Designing a minibinder against a Sushi domain-containing protein

The target is a Sushi domain-containing protein from Nematostella vectensis, or possibly one domain of it: MACGVLASASKASPVPYKDVKCKQYPPPAHGQIVCERRDSSKDVHCRVSCNLYYDFEFLAAPDYICSDLDGKWSTQPAALTLPWPNCKIYTRGEPVP

The starting minibinder is: NSPSSRRRLRRLLRLLLRRAARTRSRHRAAFLREVAREVRAAGGDPSLAARLGRLAERSRGPNRSLALYLIEAVRAGDARLARQLVDAYAAGQ

Here is the predicted structure of the unmutated complex.
Amino acid sequence: MACGVLASASKASPVPYKDVKCKQYPPPAHGQIVCERRDSSKDVHCRVSCNLYYDFEFLAAPDYICSDLDGKWSTQPAALTLPWPNCKIYTRGEPVP
Amino acid sequence: NSPSSRRRLRRLLRLLLRRAARTRSRHRAAFLREVAREVRAAGGDPSLAARLGRLAERSRGPNRSLALYLIEAVRAGDARLARQLVDAYAAGQ
């Protein structure tokens, strides 16, 4: 039956970063932030990444969470640095200026 | 330390080595193996935190961050947090 093909379509919806309610920190330099809403929760989940040949200045969280309820950012796992790091040129072995 | 602490350390060790074998970044694989050496040497959770502190002191960037965050996970006995941190690090570029 073809009717089951769309079962996952409602689980995650893209959210443009400009529409995220929490403080609009700049996206990572030389990188990007991509956000989505999962399920019908009041939370928006954002993930940062760097362009090719760049890496983060420090460990980025796998999940940055914006609560529509209180307008505050958090991380999963908890207690990682906010906001996200910028990206710097990185070659094998170490970051370069 | 307790039997549960030793089990958690053994699981962390296996995770570190598995991720070191699978990540495409030689630099990240090497650091995961350094962390694994410290886990193997630690003998218990309190010893591991001190070892990770010294590792953090000689590390930079995402490497230093991983070491520092793992200290918090070890102090809290939070194996899930430790796994999430290792996975996040291993997935990076």
């Amino acid at each position: 039956m073809a009717c089951g093909v769309l079962a996952s379509a409602s689980k995650a919806s893209p959210v443009p970063y400009k529409d995220v309610k929490c403080k609009q920190y700049p996206p990572p330099a030389h990188g990007q932030i991509v956000c989505e809403r999962r399920d019908s929760s009041k939370d928006v989940h954002c993930r940062v990444s760097c362009n090719l040949y760049y890496d983060f200045e420090f460990l980025a969280a796998p999940d940055y969470i914006c609560s529509d309820l209180d307008g505050k950012w958090s991380t999963q796992p908890a207690a990682l640095t906010l906001p996200w790091p910028n990206c710097k040129i990185y070659t094998r072995g170490e970051p370069v200026p | 330390n307790s039997p549960s602490s030793r089990r958690r350390l053994r699981r962390l060790l296996r995770l570190l080595l598995r991720r070191a074998a699978r990540t495409r970044s030689r630099h990240r694989a090497a650091f995961l193996r350094e962390v694994a050496r410290e886990v193997r040497a630690a003998g218990g959770d309190p010893s591991l935190a001190a070892r990770l502190g010294r590792l953090a002191e000689r590390s930079r960037g995402p490497n230093r961050s991983l070491a520092l965050y793992l200290i918090e996970a070890v102090r809290a006995g939070d194996a899930r947090l430790a796994r999430q941190l290792v996975d996040a690090y291993a997935a990076g570029q």

All structures and binding effects here are computer predictions, not measurements.

Design 1. We begin by changing binder Pro62 to Gly, and predicted binding is weaker. In the starting design, our first baseline, this proline in helix 4 rests against target Phe58. Removing its ring may cost a useful contact in this setting, but the variant has no reliable pose in which to check.

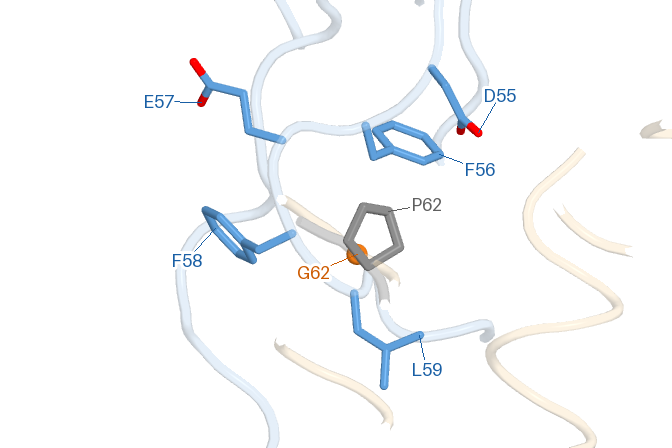
Pro62 to Gly near target Phe56, Phe58 and Leu59, with the old side chain gray, the new one orange and target residues blue. Only one of the repeated predictions is pictured each time, with dashes for its possible hydrogen bonds; only those that persist from model to model count as bonds in the text.

Design 2. Binder Pro62 to His, together with Tyr69 to Met, has a negative predicted effect. Tyr69, also in helix 4, lies against target Leu59 and Leu80 and hydrogen-bonds to Thr81, including its backbone. Methionine is hydrophobic but has no hydroxyl, and histidine is more polar than proline. The pose is uncertain, and either could be responsible.

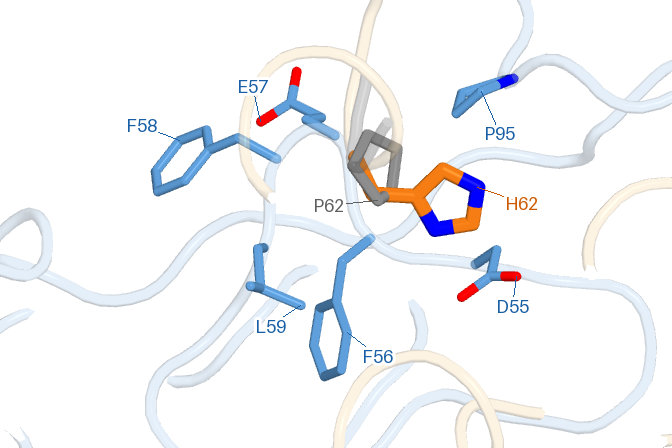
Pro62 to His, with target Asp55 through Leu59 and Pro95.

Design 3. With binder Gly61 to Val and Tyr89 to Phe, predicted binding is weaker. Gly61 is a loop residue that grazes target Glu57 and Phe58, while Tyr89 in helix 5 leans on target Leu59. Valine might restrict the loop, or the tyrosine hydroxyl might matter; no dependable structure emerges to tell us.

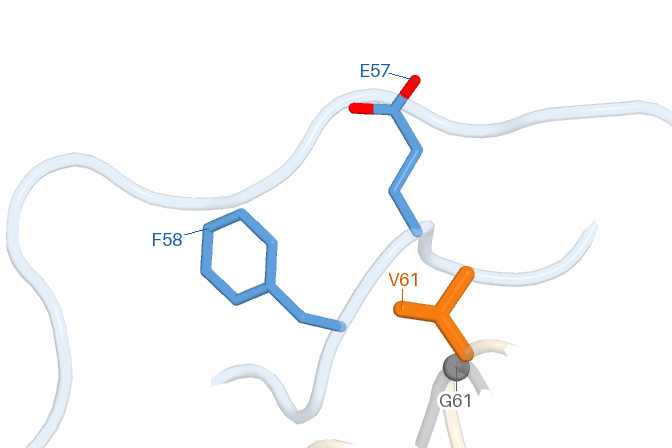
Gly61 to Val beside target Glu57 and Phe58.

Design 4. Binder Tyr69 to Lys and Ala91 to Ser make predicted binding stronger. Lysine gives up the bonds to target Thr81, keeps contact with Leu80 and hydrogen-bonds to the backbone of Ala79. Its long carbon chain and charged tip plausibly suit a hydrophobic patch bordered by backbone. Binder position 91, in helix 5, makes no lasting contact either way, though we cannot rule out a contribution. This pair becomes the baseline.

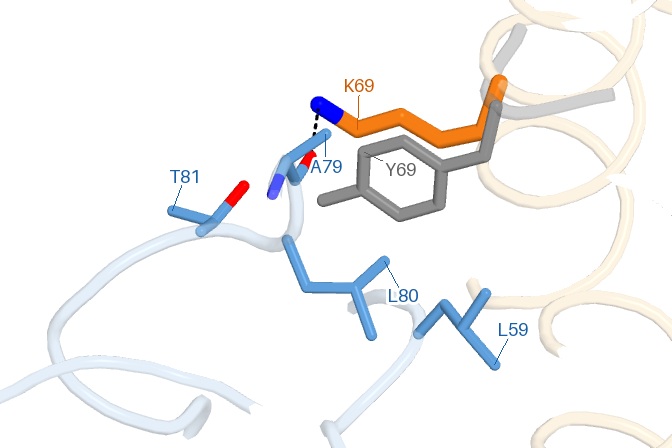
Tyr69 to Lys among target Leu59, Ala79, Leu80 and Thr81.

Design 5. Next come binder Arg26 to Pro and Leu81 to Trp, and the predicted effect is positive. In helix 5, Leu81 only brushes target Pro77 and Ala78, whereas the broad tryptophan ring settles against Pro77 and Leu80. Binder position 26, in helix 2, has no consistent contact before or after. The added hydrophobic packing may outweigh the losses elsewhere: binder His27 and Lys69 lose their hydrogen bonds to target Tyr90 and Ala79, and binder Leu85 leaves target Leu80. Both substitutions carry forward.

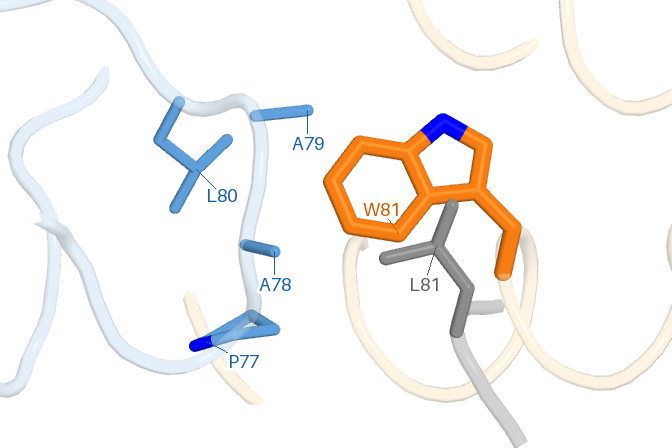
Leu81 to Trp next to target Pro77, Ala78, Ala79 and Leu80.

Design 6. Predicted binding is stronger when we combine binder Arg60 to Glu with Pro62 to Gly. Loop position 60 trades a glancing contact with target Thr91 for one with Arg92. Proline's packing against target Phe56 and Phe58 gives way to a hydrogen bond between the backbones of Gly62 and Phe56. Glycine has the amide hydrogen that proline lacks, and its small size may allow a closer approach. Recall that it did worse in design 1, so its value seems to depend on Glu60 or the intervening substitutions. We keep both.

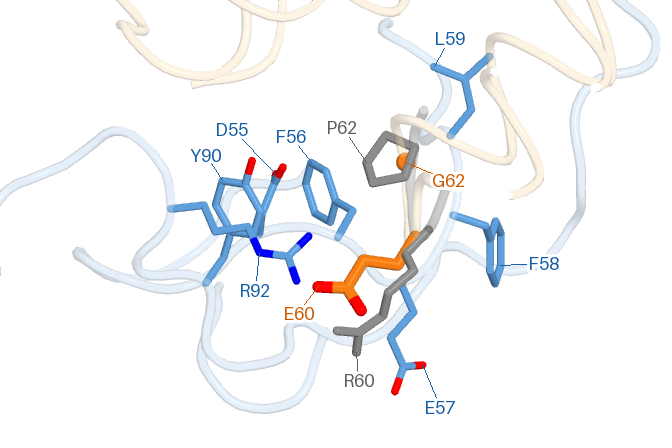
Pro62 to Gly and Arg60 to Glu, with target Asp55 through Leu59, Tyr90 and Arg92.

Design 7. Binder Lys69 to Gln and Gln93 to Ile leave predicted binding much weaker. Lysine packs against target Leu59 and Leu80, which the shorter glutamine scarcely reaches. At the binder's tail, Gln93 sits against target Ser49, while isoleucine only skims Ser49 and Cys50. Binder residues 25 to 27 gain contacts with target Val96 and Pro97, but these apparently do not compensate.

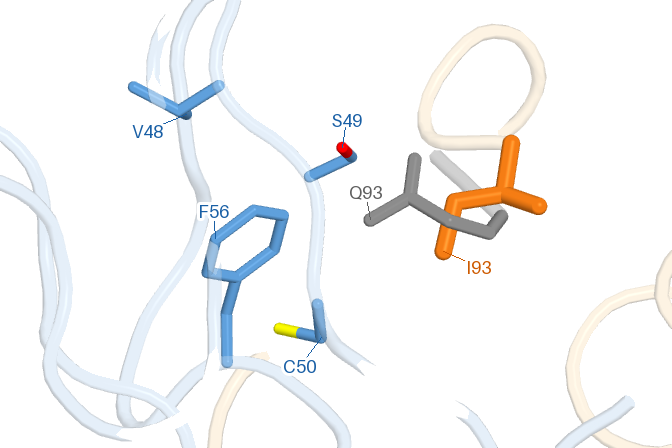
Gln93 to Ile near target Val48, Ser49, Cys50 and Phe56.

Design 8. For binder Glu60 to Asp with Tyr89 to Trp, the predicted effect is strongly negative. Aspartate replaces a faint contact with target Arg92 by a salt bridge to Lys88, and tryptophan still lies on target Leu59. These contacts do not explain the decline. Notice that a new salt bridge is no guarantee of improvement.

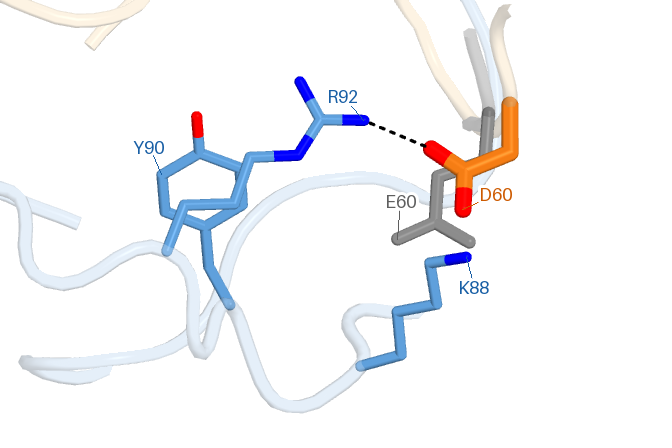
Glu60 to Asp, with target Lys88, Tyr90 and Arg92.

Design 9. Changing binder His27 to Tyr and Asn63 to Tyr gives much weaker predicted binding. In the baseline, His27 in helix 2 hydrogen-bonds to target Asp55 and nestles against Asp55 and Tyr90, while Asn63 in helix 4 just reaches Tyr90. The larger rings may crowd this region or disrupt that bond, but the pose is too uncertain to say.

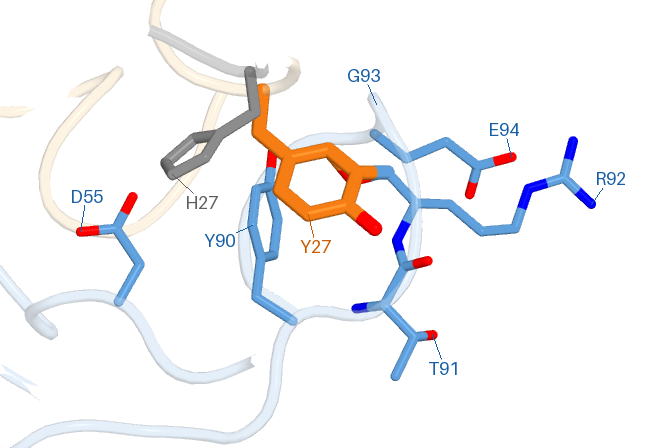
His27 to Tyr near target Asp55 and Tyr90 through Glu94.

Design 10. Binder Arg58 to Lys leaves predicted binding essentially unchanged. Neither side chain at this helix 3 position stays in contact with the target, and both are positively charged, so a neutral outcome is reasonable. The baseline keeps arginine.

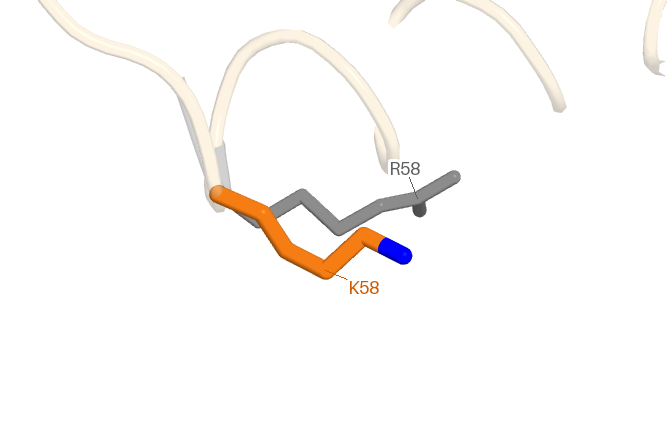
Arg58 to Lys, with no target residue close enough to draw.

Design 11. Binder Arg28 to Tyr and Glu60 to Leu have a large negative predicted effect. Arg28 in helix 2 forms a salt bridge with target Asp55, which neutral tyrosine cannot reproduce. Leucine, meanwhile, removes the negative charge near target Arg92. Either loss could matter, and the variant cannot be placed with confidence.

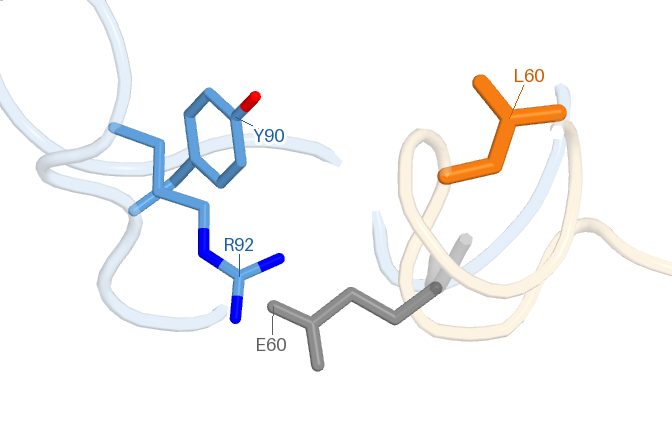
Glu60 to Leu, laid onto the earlier design's pose, near target Tyr90 and Arg92.

Design 12. With binder Glu60 to Arg and Tyr89 to Ile, predicted binding is far weaker. Restoring arginine could put like charges together near target Arg92, and isoleucine removes the aromatic ring that rests on target Leu59. Without a trustworthy pose, both explanations remain conjecture.

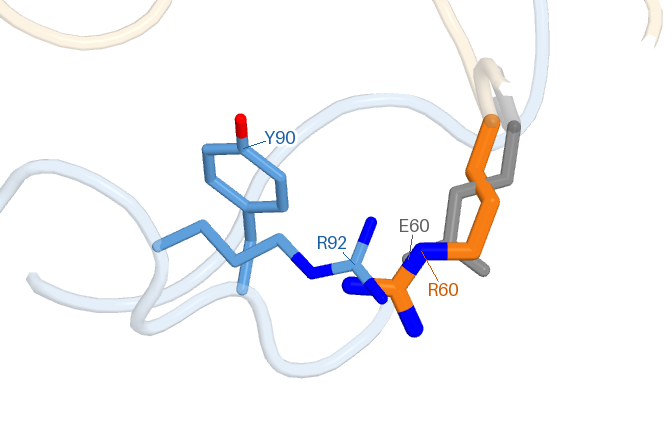
Glu60 to Arg, overlaid on the earlier design's pose, beside target Tyr90 and Arg92.

Design 13. A single substitution, binder Ala67 to Leu, makes predicted binding stronger. Neither residue holds a contact with the target, so contacts do not explain the gain. Leucine might steady helix 4, which carries interface residues Gly62, Ser65 and Lys69, but that is only an inference. Leu67 joins the baseline.

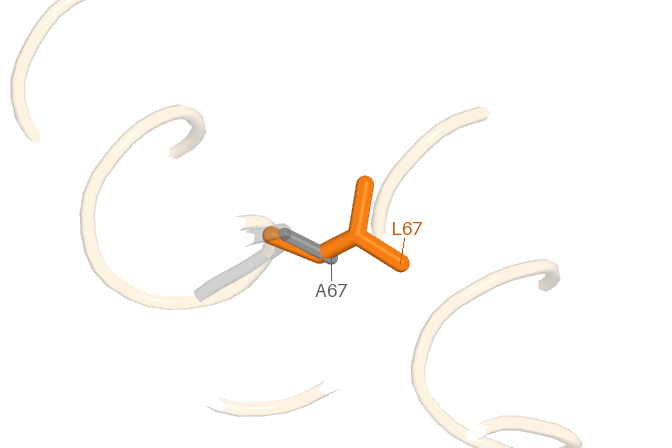
Ala67 to Leu, with no target residue near enough to show.

Design 14. The predicted effect of binder Ser91 to Asp with Gln93 to Lys is strongly negative. In the baseline, Ser91 lightly touches target Arg47 and Pro62, and Gln93 brushes target Arg47, Ser49, Cys50 and Phe56. Both neutral side chains become charged, and lysine might be repelled by Arg47. No reliable pose is available to test that idea.

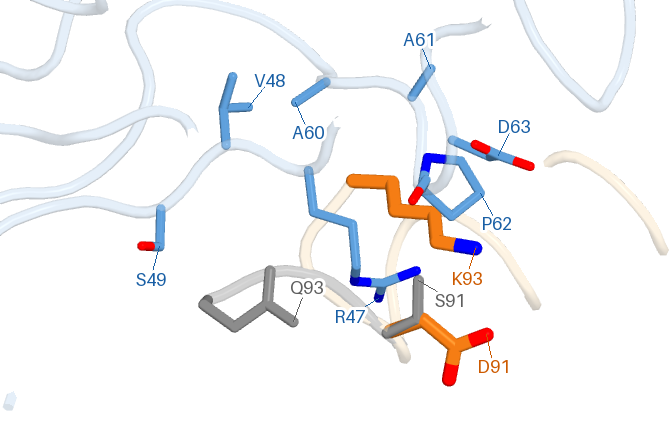
Gln93 to Lys and Ser91 to Asp, laid onto the earlier design's pose, near target Arg47, Ser49, Pro62 and Asp63.

Design 15. Binder Pro26 to Arg and Lys69 to Tyr, both returns to starting residues, make predicted binding much weaker. Arginine makes a marginal contact with target Pro97, where proline had no steady partner. Tyrosine retains the packing on target Leu59 and Leu80 and regains the hydrogen bonds to Thr81. The contacts look richer, so they do not account for the outcome.

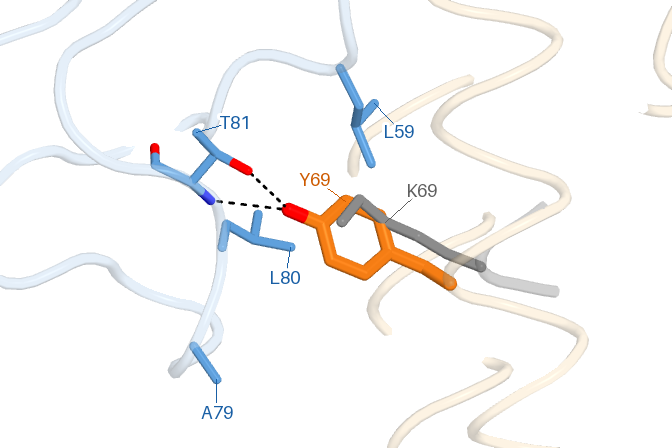
Lys69 to Tyr among target Leu59, Ala79, Leu80 and Thr81.

Design 16. When binder Lys69 to Tyr is paired with Trp81 to Leu, predicted binding is far weaker. Tyrosine again bonds to target Thr81. Leucine only grazes target Pro77, giving up tryptophan's packing on Pro77 and Leu80, and binder Gly62 loses its backbone bond to target Phe56. Those losses may contribute. Tyr69 is common to this design and the previous one, which casts suspicion on it without isolating its effect.

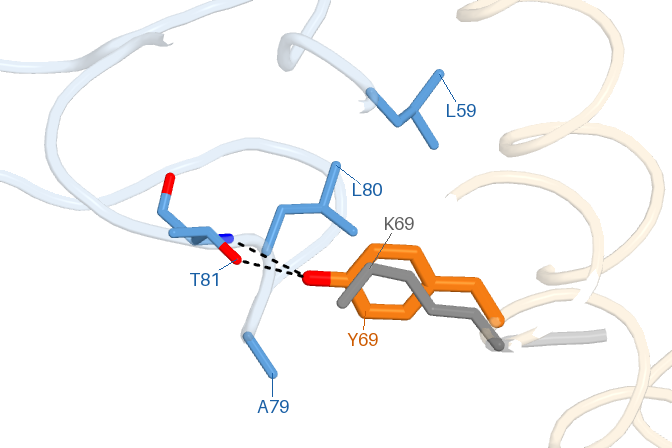
Lys69 to Tyr, shown with target Leu59 and Ala79 through Thr81.

The best overall is design 13, with far stronger predicted binding than the start and a confidently modelled interface. It carries Arg26 to Pro, Arg60 to Glu, Pro62 to Gly, Ala67 to Leu, Tyr69 to Lys, Leu81 to Trp and Ala91 to Ser: NSPSSRRRLRRLLRLLLRRAARTRSPHRAAFLREVAREVRAAGGDPSLAARLGRLAERSEGGNRSLLLKLIEAVRAGDARWARQLVDAYASGQ

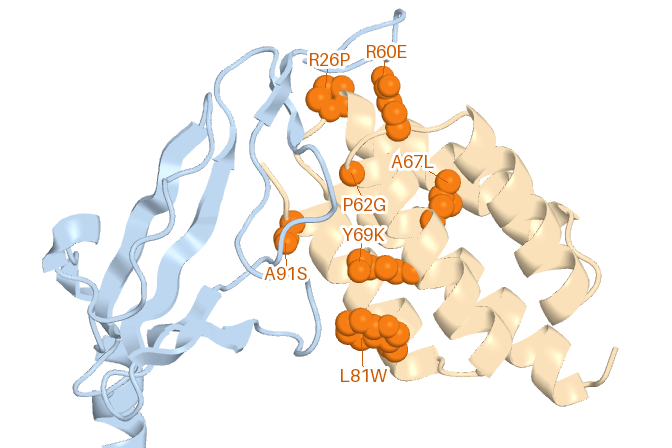
The whole final complex, with the target pale blue, the binder pale orange and side chains that differ from the start as orange spheres.

So what does this target want? The predictions favor covering its hydrophobic residues with helices 4 and 5. Target Leu59 takes the aromatic ring of binder Tyr89 and the long chain of binder Lys69, which also reaches target Leu80. The large ring of binder Trp81 spans target Pro77 and Leu80, with binder Gln84 also against Pro77. Small binder residues fit close in: Ala88 against target Pro62, and Ser65 against target Phe58 and Leu59, hydrogen-bonding to the latter's backbone.

Around that patch, the predictions favor specific polar partners. Target Asp55 takes a hydrogen bond from binder His27 and a salt bridge from binder Arg28. Binder Glu60 hydrogen-bonds to target Thr91 in the final model, and in this background binder Gly62 pairs with the backbone of target Phe56. Leucine at binder position 67 helps without steady contact, and it is the only gain traced to a single substitution.

The predictions argue against replacing binder His27, Arg28, Glu60, Lys69 or Tyr89, shrinking Trp81, or adding charged side chains at binder positions 91 and 93, although each warning rests on paired substitutions. They also caution against judging a design by its added hydrogen bonds or salt bridges, since several designs gain them and still have much weaker predicted binding.